# Side-chain replacements in a minibinder against a Paenibacillus DUF1878 protein

The target is a DUF1878 domain-containing protein from Paenibacillus, possibly a single domain of it, and the binder is a 71-residue minibinder with three helices.

Target sequence: MNKEIELLKYQIKLMKMVIGGDSYPYFMYLLDHEVTEDQTNLLNSLMISMNSRRRYLVDNREINDTTALISDNILNKLQNHGITVQELNVNSMPNYHEFCGYIDKIMNSDINPKYLLTAMHRQSMFSELCELLLKDS

Starting design: GAAELIEEGLRLFSDGVMLYLATGNADVDIAYIREMARDAESKARDEATRRELERLAQQHIRIVERLDRAR

The two are predicted to dock like this:
Amino acid sequence: MNKEIELLKYQIKLMKMVIGGDSYPYFMYLLDHEVTEDQTNLLNSLMISMNSRRRYLVDNREINDTTALISDNILNKLQNHGITVQELNVNSMPNYHEFCGYIDKIMNSDINPKYLLTAMHRQSMFSELCELLLKDS
Amino acid sequence: GAAELIEEGLRLFSDGVMLYLATGNADVDIAYIREMARDAESKARDEATRRELERLAQQHIRIVERLDRAR
Repeated sequence: MNKEIELLKYQIKLMKMVIGGDSYPYFMYLLDHEVTEDQTNLLNSLMISMNSRRRYLVDNREINDTTALISDNILNKLQNHGITVQELNVNSMPNYHEFCGYIDKIMNSDINPKYLLTAMHRQSMFSELCELLLKDS
Repeated sequence: GAAELIEEGLRLFSDGVMLYLATGNADVDIAYIREMARDAESKARDEATRRELERLAQQHIRIVERLDRAR
């Protein structure tokens, strides 16, 4: 009996209509595409690592561990999805092809990488990284 | 200038606290706040601005830690 699930879906739809605004377009995109808490944590951690890599390379500075801020638990989950610490620390600027690869590995098949980056950018999260990746797209 | 960078930092750190409410993972949200602080500090032209950004980031990290302990 899935009546409880159908009621919850309806209630969420009503909440979306009440919110109505574009104050949190990233969170709204996650909500609209039923992105899970675990998937969100993986995505945010990947963005943190890529942003750190961007910062070091833009400044032409010595490469440090871009995953230093990310917990072992998250790194293990990323590895289970086929994403290694080694590839996160490559000596090259983050690029759109790389990002699409991560999205394919961790997200639902209906996630459009360009729309996801646009939503994050509209919420001013990882703005310079999002601009870099969108320009490369 | 300095005032605009401080306002941007505050918004980003507040988004980090809001992200905790959405995800429940303090480690990832604290990592977000720390990374955004480093990003904003890299744009700062003087040490006073960098120190204020770090102070604000730590303030928001403590909020996340308090929320996590209360669960």

All structures and outcomes described here come from computation, not from measurements of affinity. Residues belong to the binder unless marked as the target's.

In the starting design, helix 2 supplies most of the contacts. V28, A31 and R34 meet target N41, L69 and I74, while Y32 and M36 lie against a target loop bearing M125 and F126. E35, R38, D39 and K43 face a polar patch that includes target N51, R54, R55 and E128. On helix 1, L19 and T23 reach target F27, T40, N41 and N44, and N25 in the following loop also meets target N41. Each variant is compared with the parent sequence, the best design up to that point.

## R38L

With R38L, the modelled interaction gets stronger. In helix 2, R38 touches target L69 and holds its positive charge close to target R55. Leucine gives up the first contact but still rests against target R55, so relief of charge repulsion is the likely benefit. This variant becomes the parent sequence.

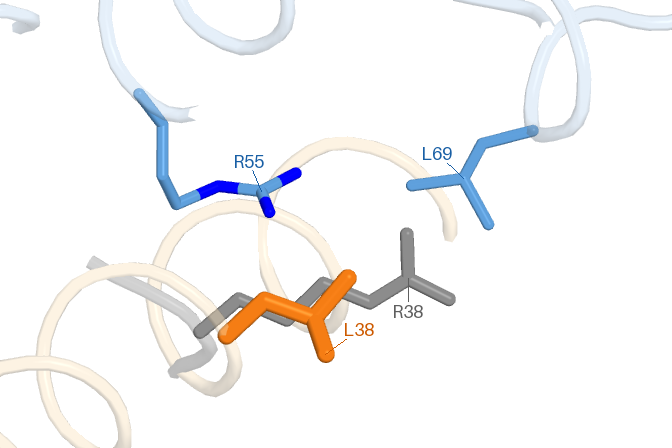
R38L beside target R55 and L69, with the old side chain gray, the new one orange and target residues blue. The close-ups each come from a single predicted structure, whose polar contacts are dashed; some don't hold up in repeat predictions, and the text doesn't count them.

## Y32F, E35D and K43Q

Together, Y32F, E35D and K43Q weaken predicted binding. F32 keeps tyrosine's contacts with target M125 and F126. The shorter D35 still bonds to target N51 and R55 but no longer reaches target S52, and neutral Q43 forfeits the salt bridge to target E128. These helix 2 losses outweigh, apparently, some new helix 1 contacts, but no single replacement can be blamed. The variant is dropped.

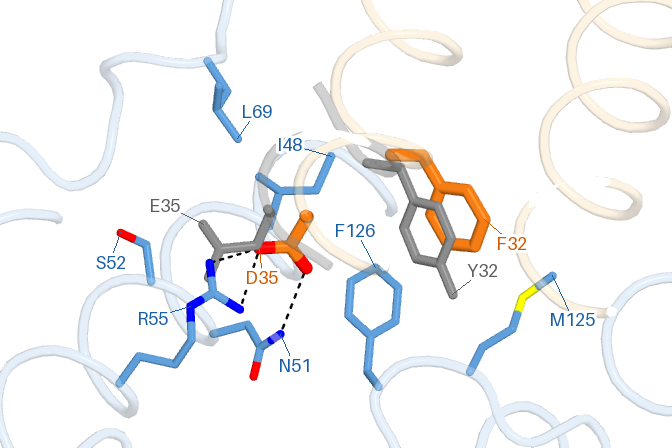
E35D and Y32F with target I48, N51, S52, R55, M125 and F126.

## D15N

D15N is predicted to be harmful. On helix 1, D15 only grazes target Q123 and S124, whereas asparagine hydrogen-bonds to the backbone of target Q123 and touches target M125. These apparent gains do not explain the outcome, and the parent sequence keeps D15.

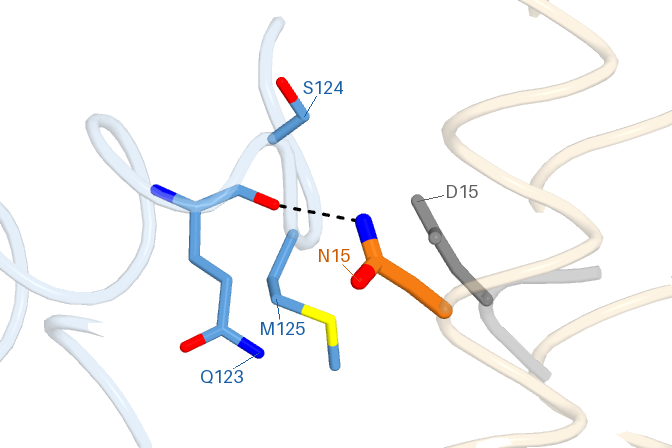
D15N with target Q123, S124 and M125.

## R11N, N25H and D39W

Predicted binding is far weaker with R11N, N25H and D39W, and the binder cannot be placed reliably. In the parent sequence, R11 skims target S124, N25 touches target N41, and D39 forms a hydrogen bond to target N51 and a salt bridge to target R54. Bulky, uncharged tryptophan at that polar site is a plausible cause, although it is not tested alone. None is retained.

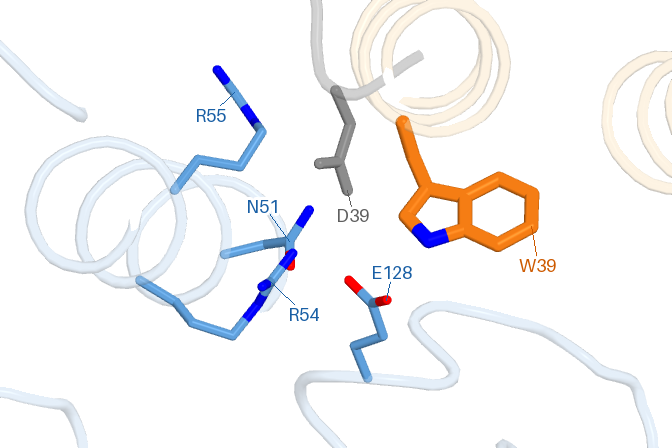
D39W with target N51, R54, R55 and E128.

## R11Q, L38S and S42M

The combination of R11Q, L38S and S42M leaves the modelled interaction about the same. Q11 loses a marginal contact with target S124. S38 still meets target R55 and, like leucine, brings no positive charge. M42 extends from helix 2 to target R55 and V58, where serine hardly reaches the surface. Gains and losses may cancel, and the parent sequence stands.

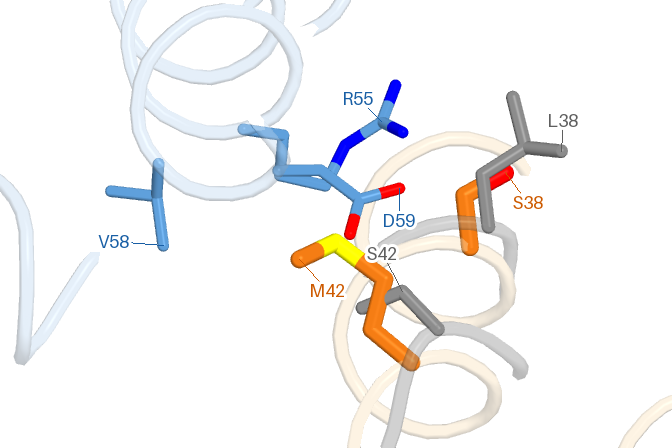
S42M and L38S with target R55, V58 and D59.

## Y32R

Y32R makes the modelled interaction much weaker, leaving no dependable binding arrangement. The Y32 ring lies against target M125 and F126. Arginine probably fails here because it substitutes a flexible, charged group for a flat ring at a hydrophobic site. Tyrosine stays.

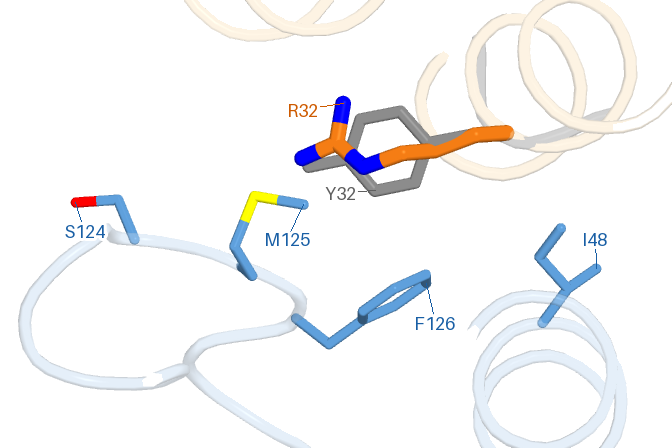
Y32R with target I48, S124, M125 and F126.

## R11F, N25R and D27Y

R11F, N25R and D27Y are jointly predicted to be very harmful, and the position of the binder becomes uncertain. The original residues lie near target S124, N41 and S71, respectively, all of them polar. Aromatic rings or a long arginine may fit these sites poorly, but their effects cannot be separated. The parent sequence is unchanged.

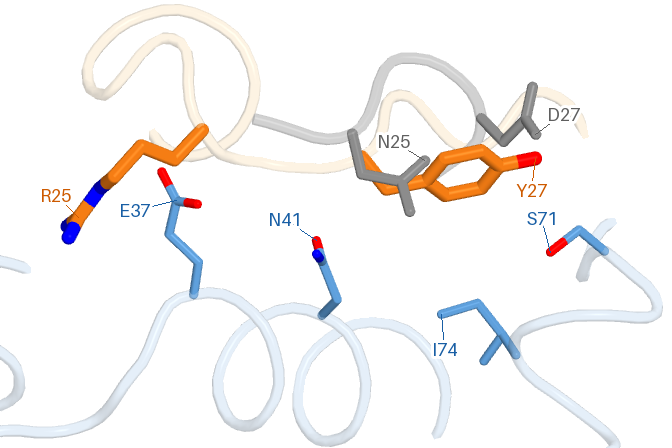
D27Y and N25R, laid onto the earlier design's pose, with target E37, N41, S71 and I74.

## S42R

Predicted binding is stronger with S42R. Serine only brushes target R55 and D59, while arginine stretches along target R55 and V58 and forms a salt bridge with target D59. Reaching this acidic partner seems to outweigh the nearby like charge of target R54. R42 is carried forward.

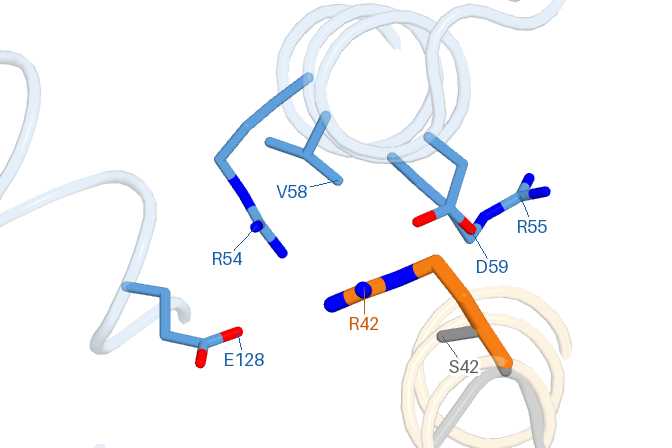
S42R with target R54, R55, V58, D59 and E128.

## M18L, A22I and N25S

The modelled interaction strengthens with M18L, A22I and N25S. On helix 1, L18 keeps methionine's contact with target F27 and adds target Y24, and I22 presents a larger hydrophobic side chain to target F27. S25 nearly withdraws from target N41, while R42 gains a salt bridge to target E128. Better coverage of the aromatic patch is a reasonable explanation, though no replacement is isolated. All three enter the parent sequence.

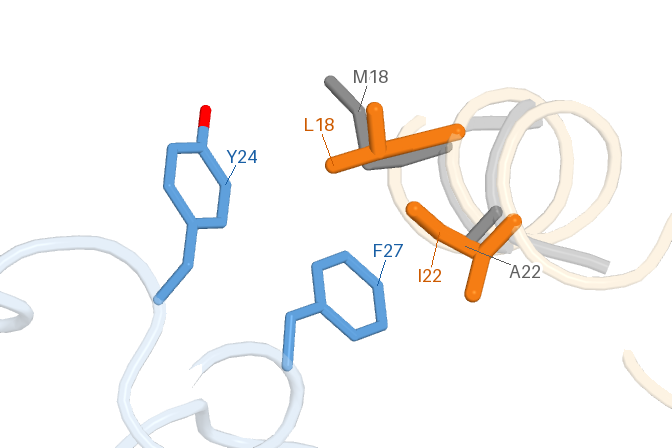
M18L and A22I with target Y24 and F27.

## A31W, Y32L and R34T

With A31W, Y32L and R34T, predicted binding falls sharply and no trustworthy complex emerges. A31 and R34 both touch target L69 in the parent sequence, and Y32 covers target M125 and F126. Tryptophan may crowd a space suited to alanine, while the other replacements remove a ring and shorten a contacting side chain. The set is discarded.

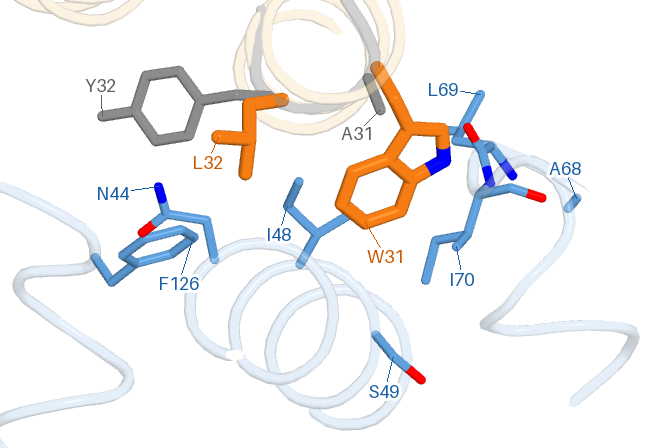
Y32L and A31W, laid onto the earlier design's pose, with target N44, I48, L69 and F126.

## D39Y

D39Y alone is predicted to be severely harmful, with no well-defined placement of the binder. Tyrosine removes the carboxylate that bonds to target N51 and R54 and puts a large ring beside target R55. Like the variant containing D39W, this suggests a need for a compact acid, although size and charge are not distinguished. D39 remains.

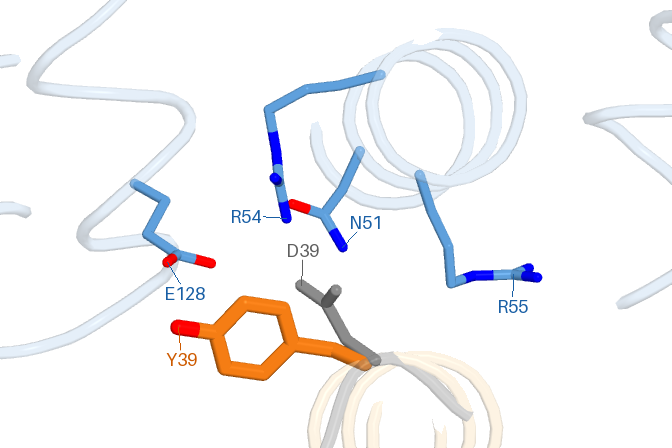
D39Y, laid onto the earlier design's pose, with target N51, R54, R55 and E128.

## D68H

D68H is predicted to be harmless but brings no gain. Neither residue at this helix 3 position makes lasting contact with the target, which fits the unchanged result. It is not adopted.

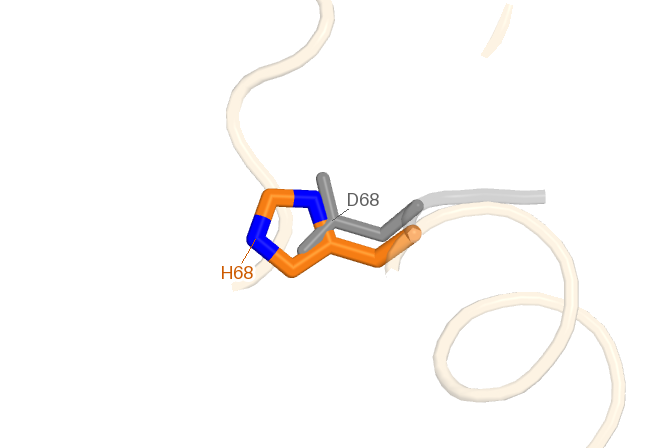
D68H, with no target residue close enough to be drawn.

## L12A, D15N, D27E and Q59E

L12A, D15N, D27E and Q59E together give stronger predicted binding. N15, in place of a loosely contacting aspartate, hydrogen-bonds to both the backbone and side chain of target Q123 and lies against target M125. A12 remains marginal to target S124, E27 preserves the hydrogen bond to target S71, and position 59 stays off the interface. T23 also gains contact with target T40.

The N15 bonds may contribute, but D15N alone is unfavorable in an earlier parent sequence, so any benefit appears to depend on context. All four replacements are kept.

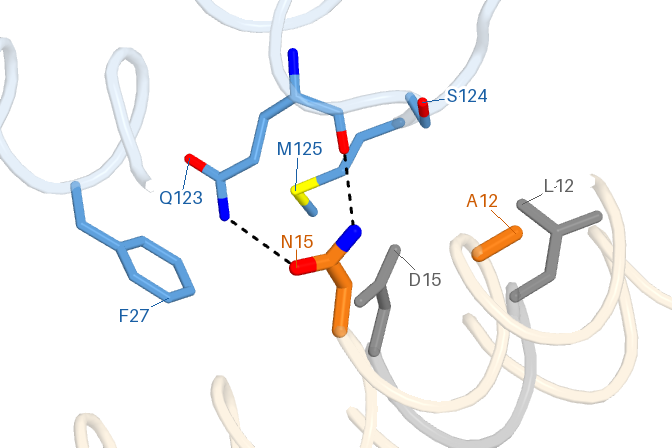
D15N and L12A with target F27, Q123, S124 and M125.

## E41V

The modelled interaction is essentially unchanged by E41V. Although position 41 belongs to helix 2, neither glutamate nor valine engages the target consistently. The parent sequence retains E41.

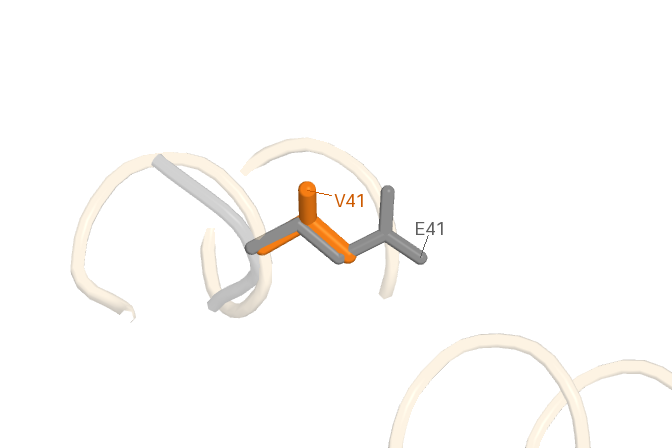
E41V, with no target residue near enough to be shown.

## N15F, G24K and Y32F

Predicted binding becomes much weaker with N15F, G24K and Y32F, and the complex is no longer modelled with confidence. F15 cannot make asparagine's hydrogen bonds to target Q123. K24 replaces a loop glycine near target E37 and may restrict the turn, while F32 lacks the tyrosine hydroxyl. Any of these could contribute, and none is carried forward.

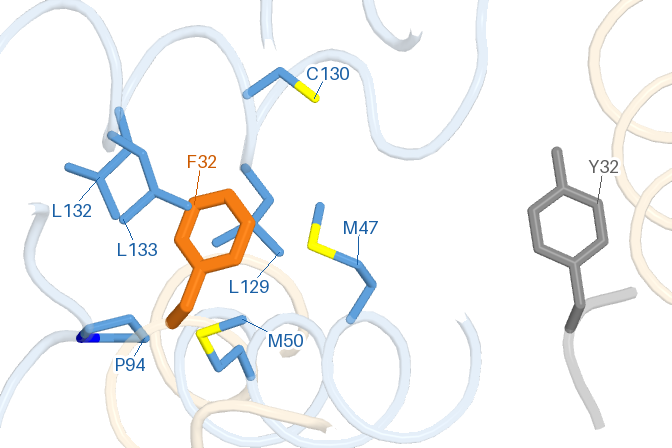
Y32F, laid onto the earlier design's pose, with target M47, M50, P94, L129, C130, L132 and L133.

## D29A, R45E and E52R

D29A, R45E and E52R are predicted to be helpful as a group. They lie in helix 2, the following loop and helix 3, and none has persistent target contacts before or after. Elsewhere, L19 trades target F27 and M125 for target N44, and T23 regains target N41. An indirect effect on the fold or its positioning is possible, but the contacts offer no clear explanation. This variant becomes the parent sequence.

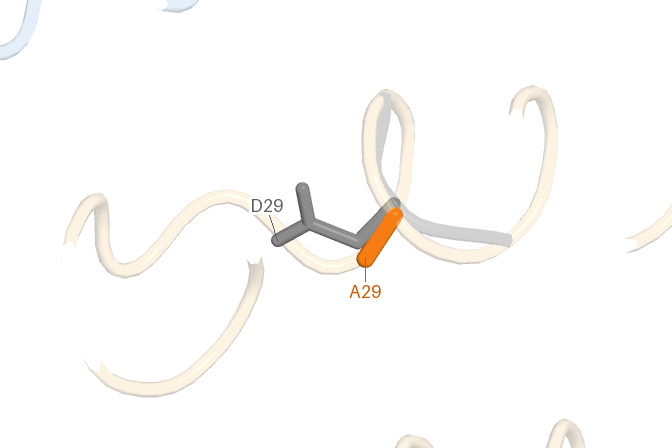
D29A, with no target residue within drawing range.

## Y32L

Y32L weakens the modelled interaction. Leucine keeps target F126 and picks up target I48 but loses target M125. Neighbors shift too: A31 and M36 gain contacts, while R34 leaves target L69 and E35 sits less closely against target N51. Hydrophobicity alone therefore seems insufficient, and the shape of tyrosine probably helps seat helix 2. Y32 is retained.

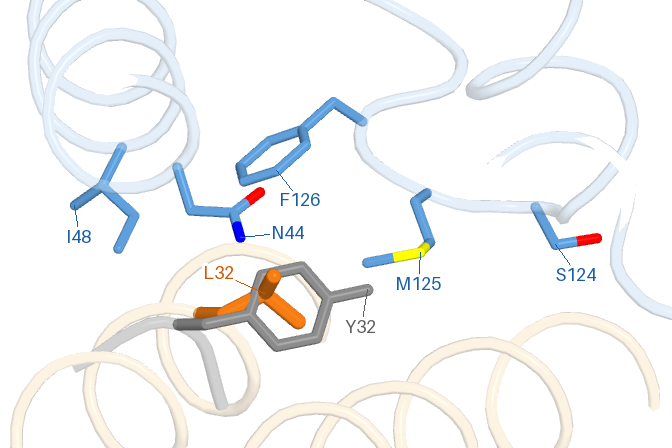
Y32L with target N44, I48, S124, M125 and F126.

## E35D

Predicted binding holds about level with E35D. Aspartate loses target S52 but preserves the contact with target I48, the hydrogen bond to target N51 and the salt bridge to target R55. It adds a hydrogen bond involving the backbone with target R55, and D39 now pairs with that arginine too. Either acid appears adequate, which points to Y32F or K43Q, or the combination, in the earlier variant containing all three. The parent sequence keeps E35.

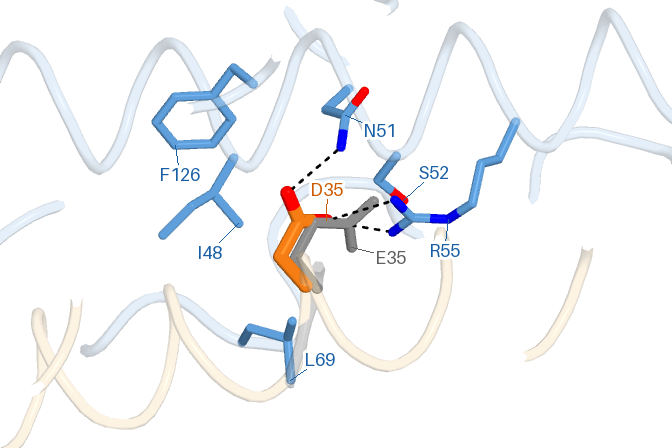
E35D with target I48, N51, S52, R55, L69 and F126.

## L19R, E35D and R42L

The modelled interaction is far weaker with L19R, E35D and R42L. R19 still meets target N44 but introduces a charge there, and nearby T23 moves from target T40 and N41 to target E37. D35 makes the same contacts as it does alone. L42 touches only target R55, losing target V58 and the salt bridges to target D59 and E128. Because E35D is neutral by itself, the other two replacements are the likelier causes. The variant is not kept.

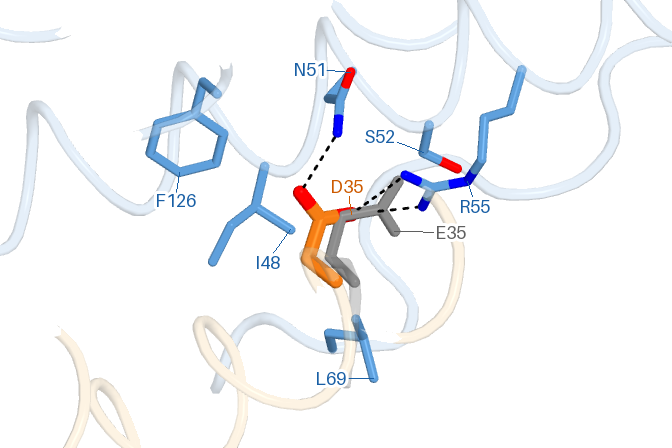
E35D in this variant, with target I48, N51, S52, R55, L69 and F126.

## The final design and the target's preferences

The best design is the variant that adds D29A, R45E and E52R, and it also carries L12A, D15N, M18L, A22I, N25S, D27E, R38L, S42R and Q59E. Its interface is modelled with confidence, and its predicted binding is far stronger than that of the starting design.

Final design: GAAELIEEGLRAFSNGVLLYLITGSAEVAIAYIREMALDAERKAEDEATRRRLERLAQEHIRIVERLDRAR

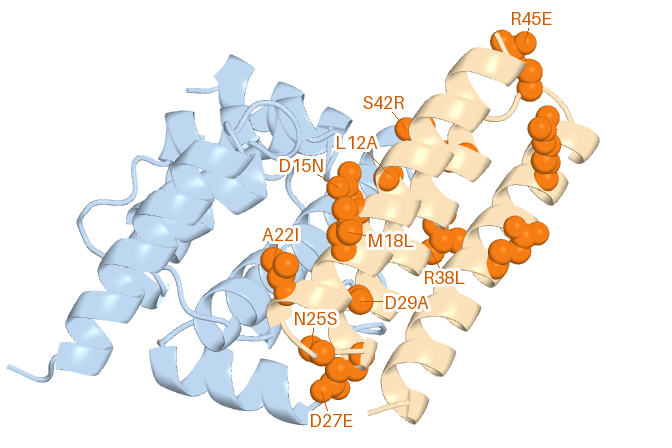
The whole final complex, with the target pale blue, the binder pale orange and side chains that differ from the start as orange spheres.

The predictions favor a helix 2 that follows the target's charge pattern. Position 35 suits either acid, paired with target N51 and R55, and position 39 suits aspartate, paired with target N51 and R54. Position 38 does better with uncharged leucine than with arginine beside target R55, whereas position 42 benefits from an arginine that reaches target D59. K43 adds a salt bridge to target E128. Next to this polar patch, tyrosine is the preferred residue at position 32, against target M125 and F126.

Helix 1 appears best served by hydrophobic residues at positions 18 and 22, over target Y24 and F27, with N15 bonding to target Q123. These preferences are less certain because their support comes from combined replacements.

The clearest choices to avoid are an aromatic ring at position 39, arginine or leucine at position 32, and arginine at position 38. Bulky residues at positions 15 and 31, arginine at 19 and leucine at 42 are also suspect, although each appears only within an unfavorable group.